The target was a periplasmic substrate-binding protein of a polar amino acid uptake family ABC transporter from Alphaproteobacteria: MINLKALALAAGIAFTGSVAYAQTLDCGTDTLCRVKAAGVLKIGTKDDYVPWSYRAADGSFKGMEVDIGNKIAKVLGVKTEFVKVNSANRFEFLAQGQIDLMIASASDTAERRKIVTFVHPNYYSSGYTVFLPAAVKATQWSEISGQTVCAVQGAWYNKPAQEQFGIKVLAFPGTAETEAAMTQGRCIGLLEDDNEINVRLSDPKWAGYQMPLPIQADTPWGMAVRQADQSSPFYYFVAGVISEMHRDGTLLDLEKANGIKNSAFLIRMHDALKDHIN

The starting design was a 91-residue minibinder: MLRANSLISYYNEMQEILKKSKGNIDKESLLMLKYLIAVTEATKASIEITGSDYEKEMAKNIVEQIDTLIDASPILKAEAQGKYDELAKKI

The site was largely helical, and the binder met it mainly with its second helix. At one end, binder Met32, Tyr35 and Val39 covered target Tyr236, Phe237, Ala239 and their neighbours. Further along, binder Ala42, Ala45 and Ile49 lay against a surface that included target Pro121, Met269 and Leu273. All structures and binding effects here are estimates from a computational model, not measurements.

The first variant, which changed binder valine 39 to aspartate and isoleucine 49 to asparagine, was predicted to bind far more weakly than the starting design. Val39 had rested on target Ala239, and Ile49 on target Arg268 and Met269, whereas the variant could not be placed reliably. Burying a charge beside Ala239 was a plausible cost, although the two swaps were not separated.

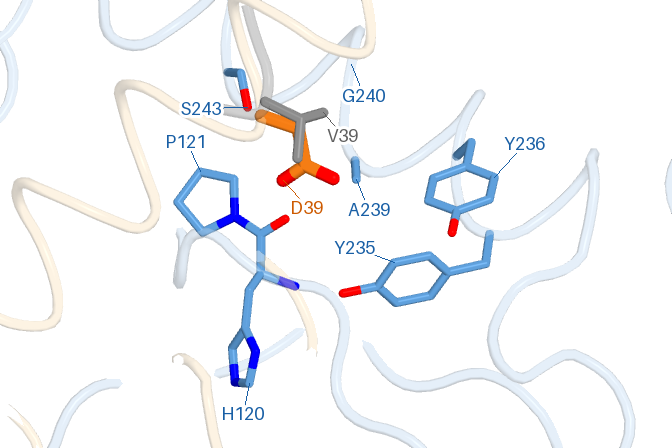
Binder valine 39 to aspartate near target Tyr236, Ala239 and Gly240, with the old side chain gray, the new one orange and target residues blue. Only one of the repeated predictions is pictured each time, with dashes for its possible hydrogen bonds; the text follows the consensus of the predictions, so the two can differ.

Swapping lysine 34 to asparagine and alanine 38 to histidine also made predicted binding much weaker. Lys34 had grazed target Glu244 and Asn278, while Ala38 sat against Glu244. No dependable complex emerged, perhaps because the histidine ring needed more room than the methyl group it replaced.

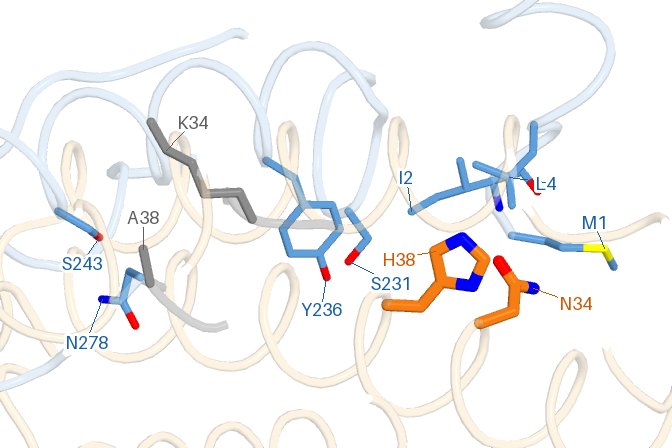
Alanine 38 to histidine and lysine 34 to asparagine, overlaid on the earlier pose, with target Tyr236, Ser243 and Asn278.

With methionine 32 to valine alone, the binder was predicted to bind far more weakly. Met32 had lain against target Tyr236 and Phe237, and without it the binding mode became uncertain. Both side chains are hydrophobic, so the short, branched valine probably lacked the reach for these rings or suited the helix less well.

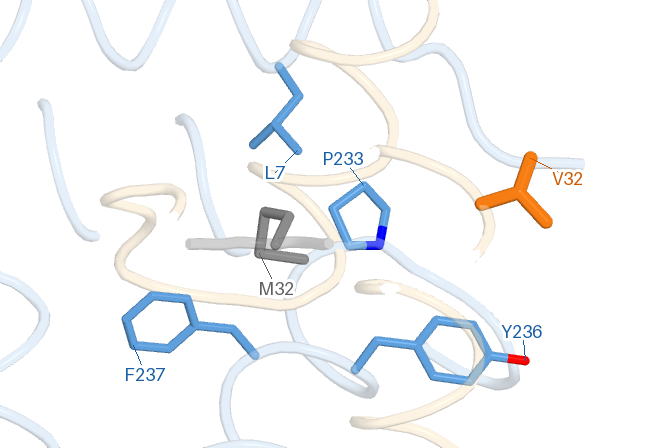
Methionine 32 to valine, overlaid on the earlier pose, with target Pro233, Tyr236 and Phe237.

Isoleucine 17 to valine, in the binder's first helix, left predicted binding essentially unchanged. The binder moved on the target, but neither residue made a consistent contact, which may explain the tolerance. The starting design remained the current lead.

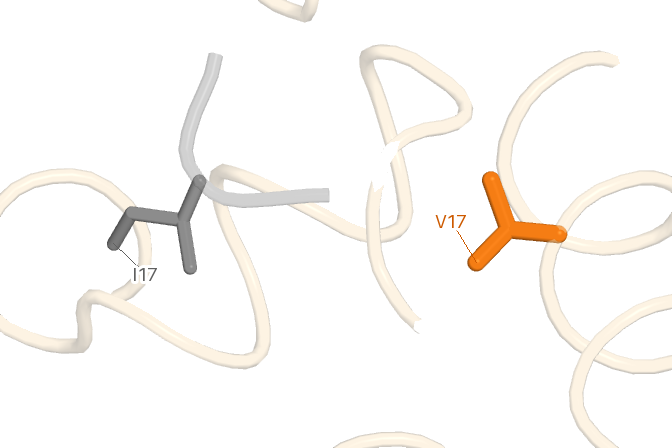
Isoleucine 17 to valine, with the old binder overlaid on the new pose and no target residue close enough to draw.

A variant pairing lysine 34 to arginine with valine 39 to alanine was predicted to bind more weakly. Ala39 still met target Ala239, but Arg34 lacked the lysine's marginal contacts with target Glu244 and Asn278. The binder also repositioned, and its Ala45 came away from target Met269. This pair alone could not show which swap was responsible.

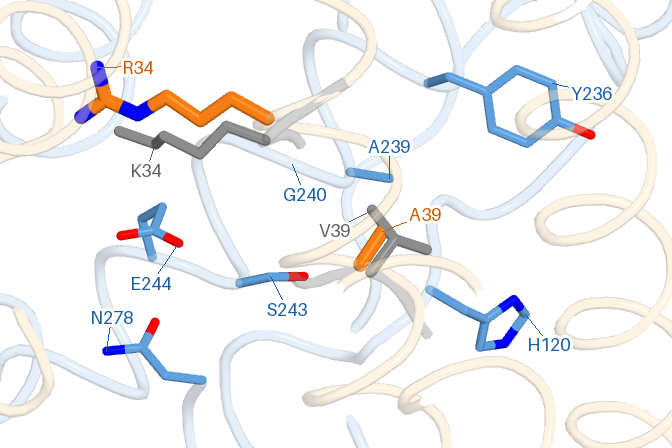
Valine 39 to alanine and lysine 34 to arginine, with target Ala239, Glu244 and Asn278.

Much weaker binding was predicted for alanine 42 to tyrosine. The alanine had fitted against target Pro121 and Ser243 near the middle of the interface, and the variant had no credible docked arrangement. A phenol ring was probably too large for that space.

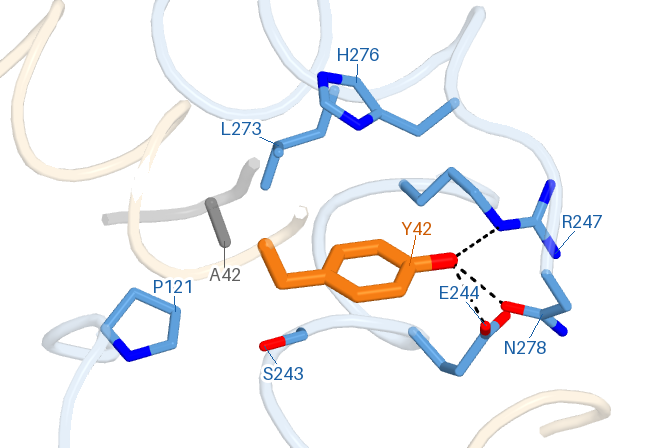
Alanine 42 to tyrosine, with target Pro121, Ser243 and Leu273.

The variant combining arginine 3 to asparagine with glutamate 41 to tyrosine was predicted to bind far more tightly and became the current lead. Arg3 had no stable partner, whereas Asn3 hydrogen-bonded to target Arg113 and His120 and lay against the latter. Tyr41 rested on target His276, replacing the glutamate's hydrogen bond to it.

As the binder resettled, its Met1 backbone formed a hydrogen bond to target Arg113, Lys34 made a salt bridge with target Glu244, and Thr50 reached target Phe265, while Ala38 left Glu244. Removing a positive charge near Arg113 and offering His276 an aromatic neighbour may both have helped.

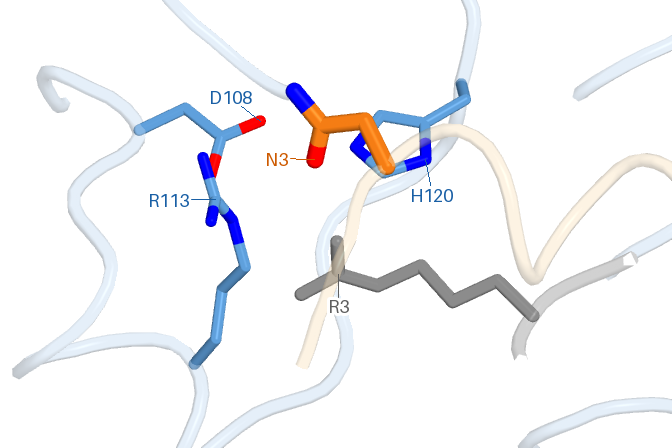
Arginine 3 to asparagine, with the old binder overlaid on the new pose, near target Asp108, Arg113 and His120.

On this new background, methionine 1 to aspartate sharply weakened predicted binding. Met1 had lain along target Arg113 as well as bonding to it, but Asp1 only brushed target Arg113 and Gln230. The binder moved, bringing its Leu2 onto target His120 and Leu7 onto target Tyr236, while Asn3 and Ser6 lost their hydrogen bonds to His120. An opposite charge apparently could not replace methionine's long, nonpolar contact with the arginine.

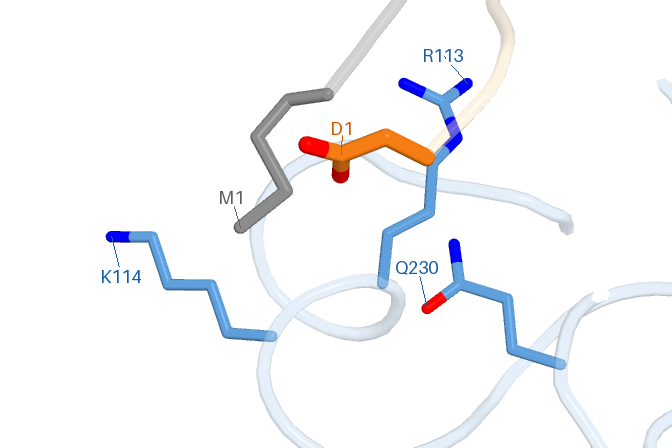
Methionine 1 to aspartate, with target Arg113, Lys114 and Gln230.

Glutamate 13 to histidine together with alanine 45 to glycine gave a design predicted to bind far more weakly. Glu13 had leaned on target Tyr236, and Ala45 on target Met269 and Leu273; the replacements could not be located with confidence. Glycine removes a methyl group and tends to destabilize helices, a likely liability here, though the histidine may have contributed.

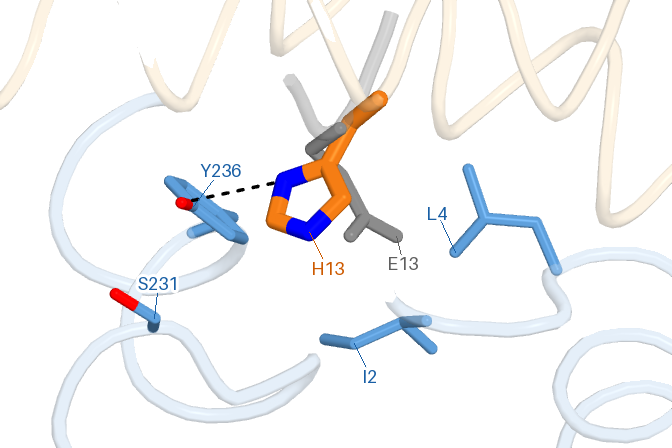
Glutamate 13 to histidine, with target Ser231 and Tyr236.

Predicted binding held about level after swapping leucine 31 to arginine. The leucine had no persistent target contact and the arginine merely skimmed target Val75, suggesting a peripheral position where a charge could stay in water. The swap was not retained.

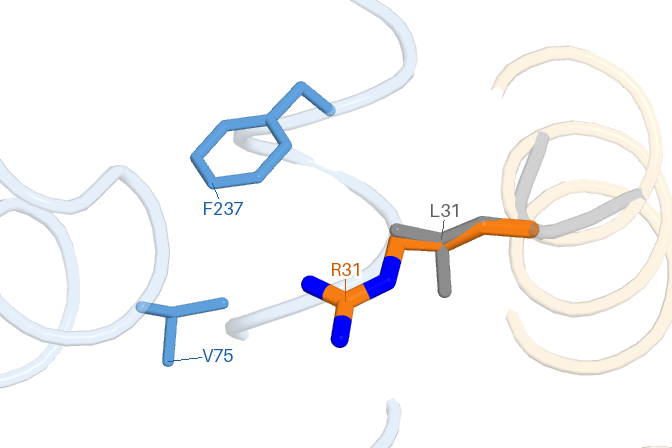
Leucine 31 to arginine, with target Val75 and Phe237.

When glutamate 13 to phenylalanine was combined with the reversion of tyrosine 41 to glutamate, the binder was predicted to bind more weakly. Phe13 still contacted target Tyr236, and Glu41 both touched and hydrogen-bonded to target His276. In the altered pose, binder Ser9 and Tyr35 gained contacts with target Tyr236 and Val75, respectively. However, Met1 lost its hydrogen bond to target Arg113, and Asn3 and Ser6 each lost an interaction with target His120. These distant losses may have outweighed the gains.

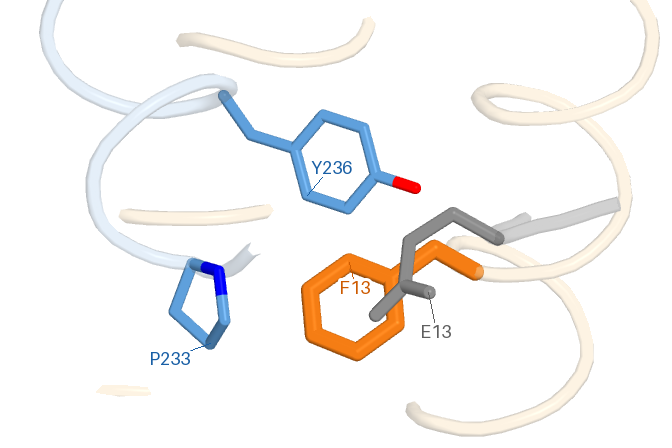
Glutamate 13 to phenylalanine, with target Pro233 and Tyr236.

Weaker binding was likewise predicted for methionine 1 to tyrosine with tyrosine 10 to phenylalanine. Tyr1 made only glancing contact with target Arg113 and His120. Phe10 stayed on target Tyr236 but left target Tyr235 and, lacking a hydroxyl, lost the hydrogen bond to the His120 backbone. The binder shifted, and its Asn3 also stopped bonding to His120. Either swap could have loosened this polar network.

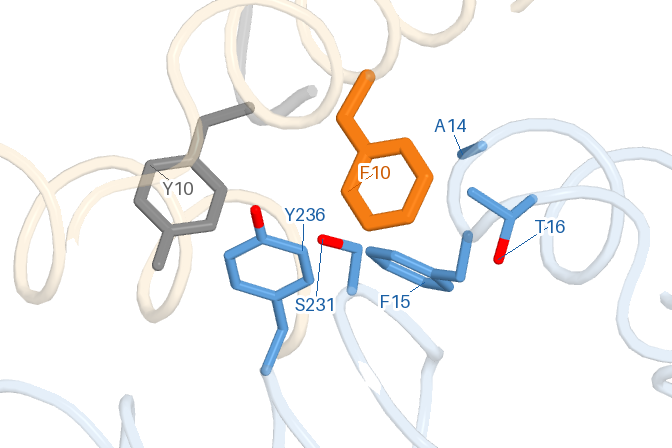
Tyrosine 10 to phenylalanine, with the old binder overlaid on the new pose, near target Phe15, Ser231 and Tyr236.

A variant with glycine 82 to aspartate, in a binder loop, was predicted to bind more weakly. Both residues scarcely reached target Ile277, so the local contacts did not explain the result. Elsewhere, binder Lys34 lost its salt bridge with target Glu244, and binder Glu79 its backbone hydrogen bond to target Asn278. The loop may have depended on glycine's conformational freedom.

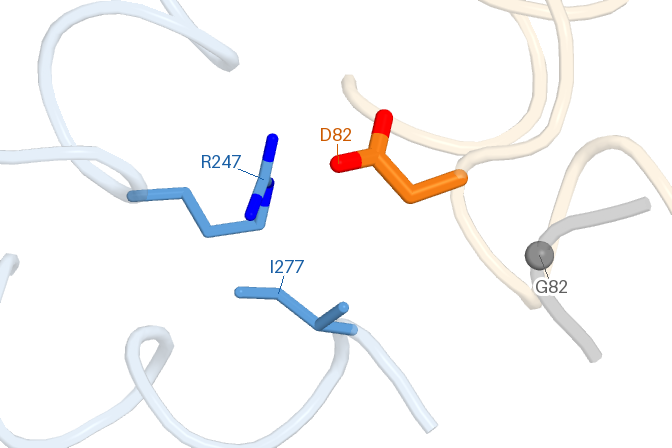
Glycine 82 to aspartate, with target Arg247 and Ile277.

With valine 39 to alanine on its own, the design was predicted to bind more tightly and became the current lead. Ala39 kept the contact with target Ala239, while binder Ser6 and Thr43 newly settled against target His120. The smaller, helix-favoring residue may have allowed a closer fit. The earlier loss with this swap could therefore have reflected the accompanying Arg34 or the different background.

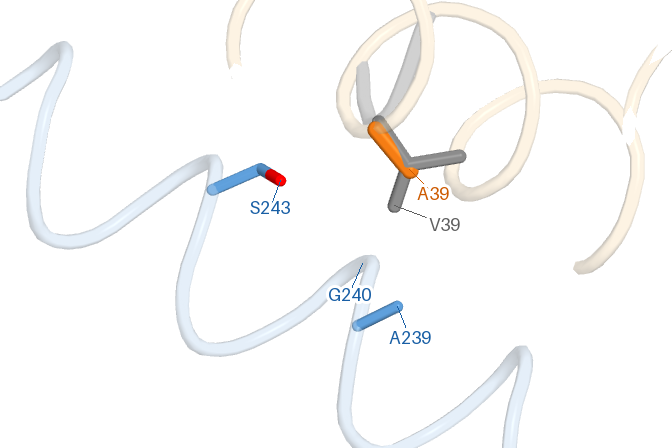
Valine 39 to alanine, with target Ala239, Gly240 and Ser243.

Isoleucine 49 to glutamine made little difference to predicted binding and was not carried forward. Gln49 preserved the contacts with target Phe265 and Arg268, gave up target Met269 and added a hydrogen bond to the Phe265 backbone, apparently an even trade. This tolerance of an amide hinted that Asp39 had been the greater problem in the first variant.

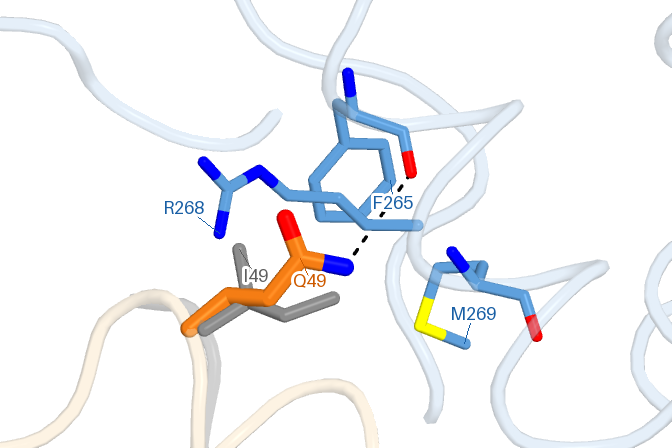
Isoleucine 49 to glutamine, with target Phe265, Arg268 and Met269.

The best design overall carried arginine 3 to asparagine, valine 39 to alanine and glutamate 41 to tyrosine. It had a confidently modelled interface and was predicted to bind far more tightly than the start.

Its sequence was: MLNANSLISYYNEMQEILKKSKGNIDKESLLMLKYLIAATYATKASIEITGSDYEKEMAKNIVEQIDTLIDASPILKAEAQGKYDELAKKI

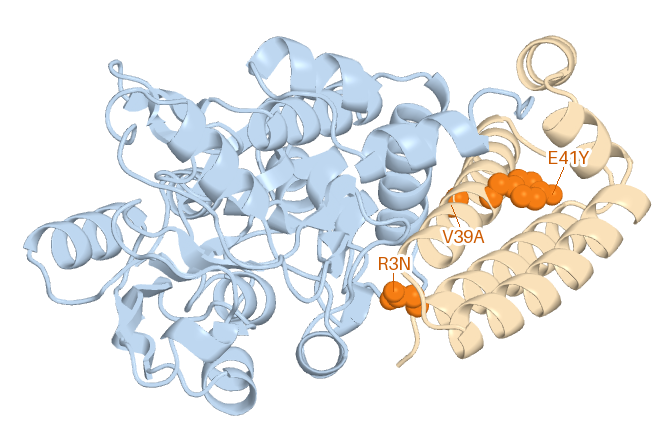
The whole final complex, with the target pale blue, the binder pale orange and side chains that differ from the start as orange spheres.

Overall, the predictions favored a binder helix with larger side chains at the ends of its contact face and small ones in the middle. Met32 and Tyr35 covered the aromatic patch around target Tyr236 and Phe237, while binder position 49 accepted isoleucine or glutamine beside target Phe265. Between them, alanines at 39, 42 and 45 suited the close approach to target Ala239, Pro121 and Met269. Along the flank, binder Lys34 paired with target Glu244 and Tyr41 lay on target His276, although the tyrosine was never tested alone.

The predictions also favored a second anchor at target Arg113 and His120, built from binder Met1 and the neutral hydrogen-bonding side chains of Asn3, Ser6, Tyr10 and Thr43. Single swaps argued against a short, branched residue at binder position 32, a bulky ring at 42 and aspartate at 1 or 82. Paired swaps suggested, less firmly, avoiding a charge at 39, a large residue at 38, glycine at 45 and loss of the hydroxyl at 10.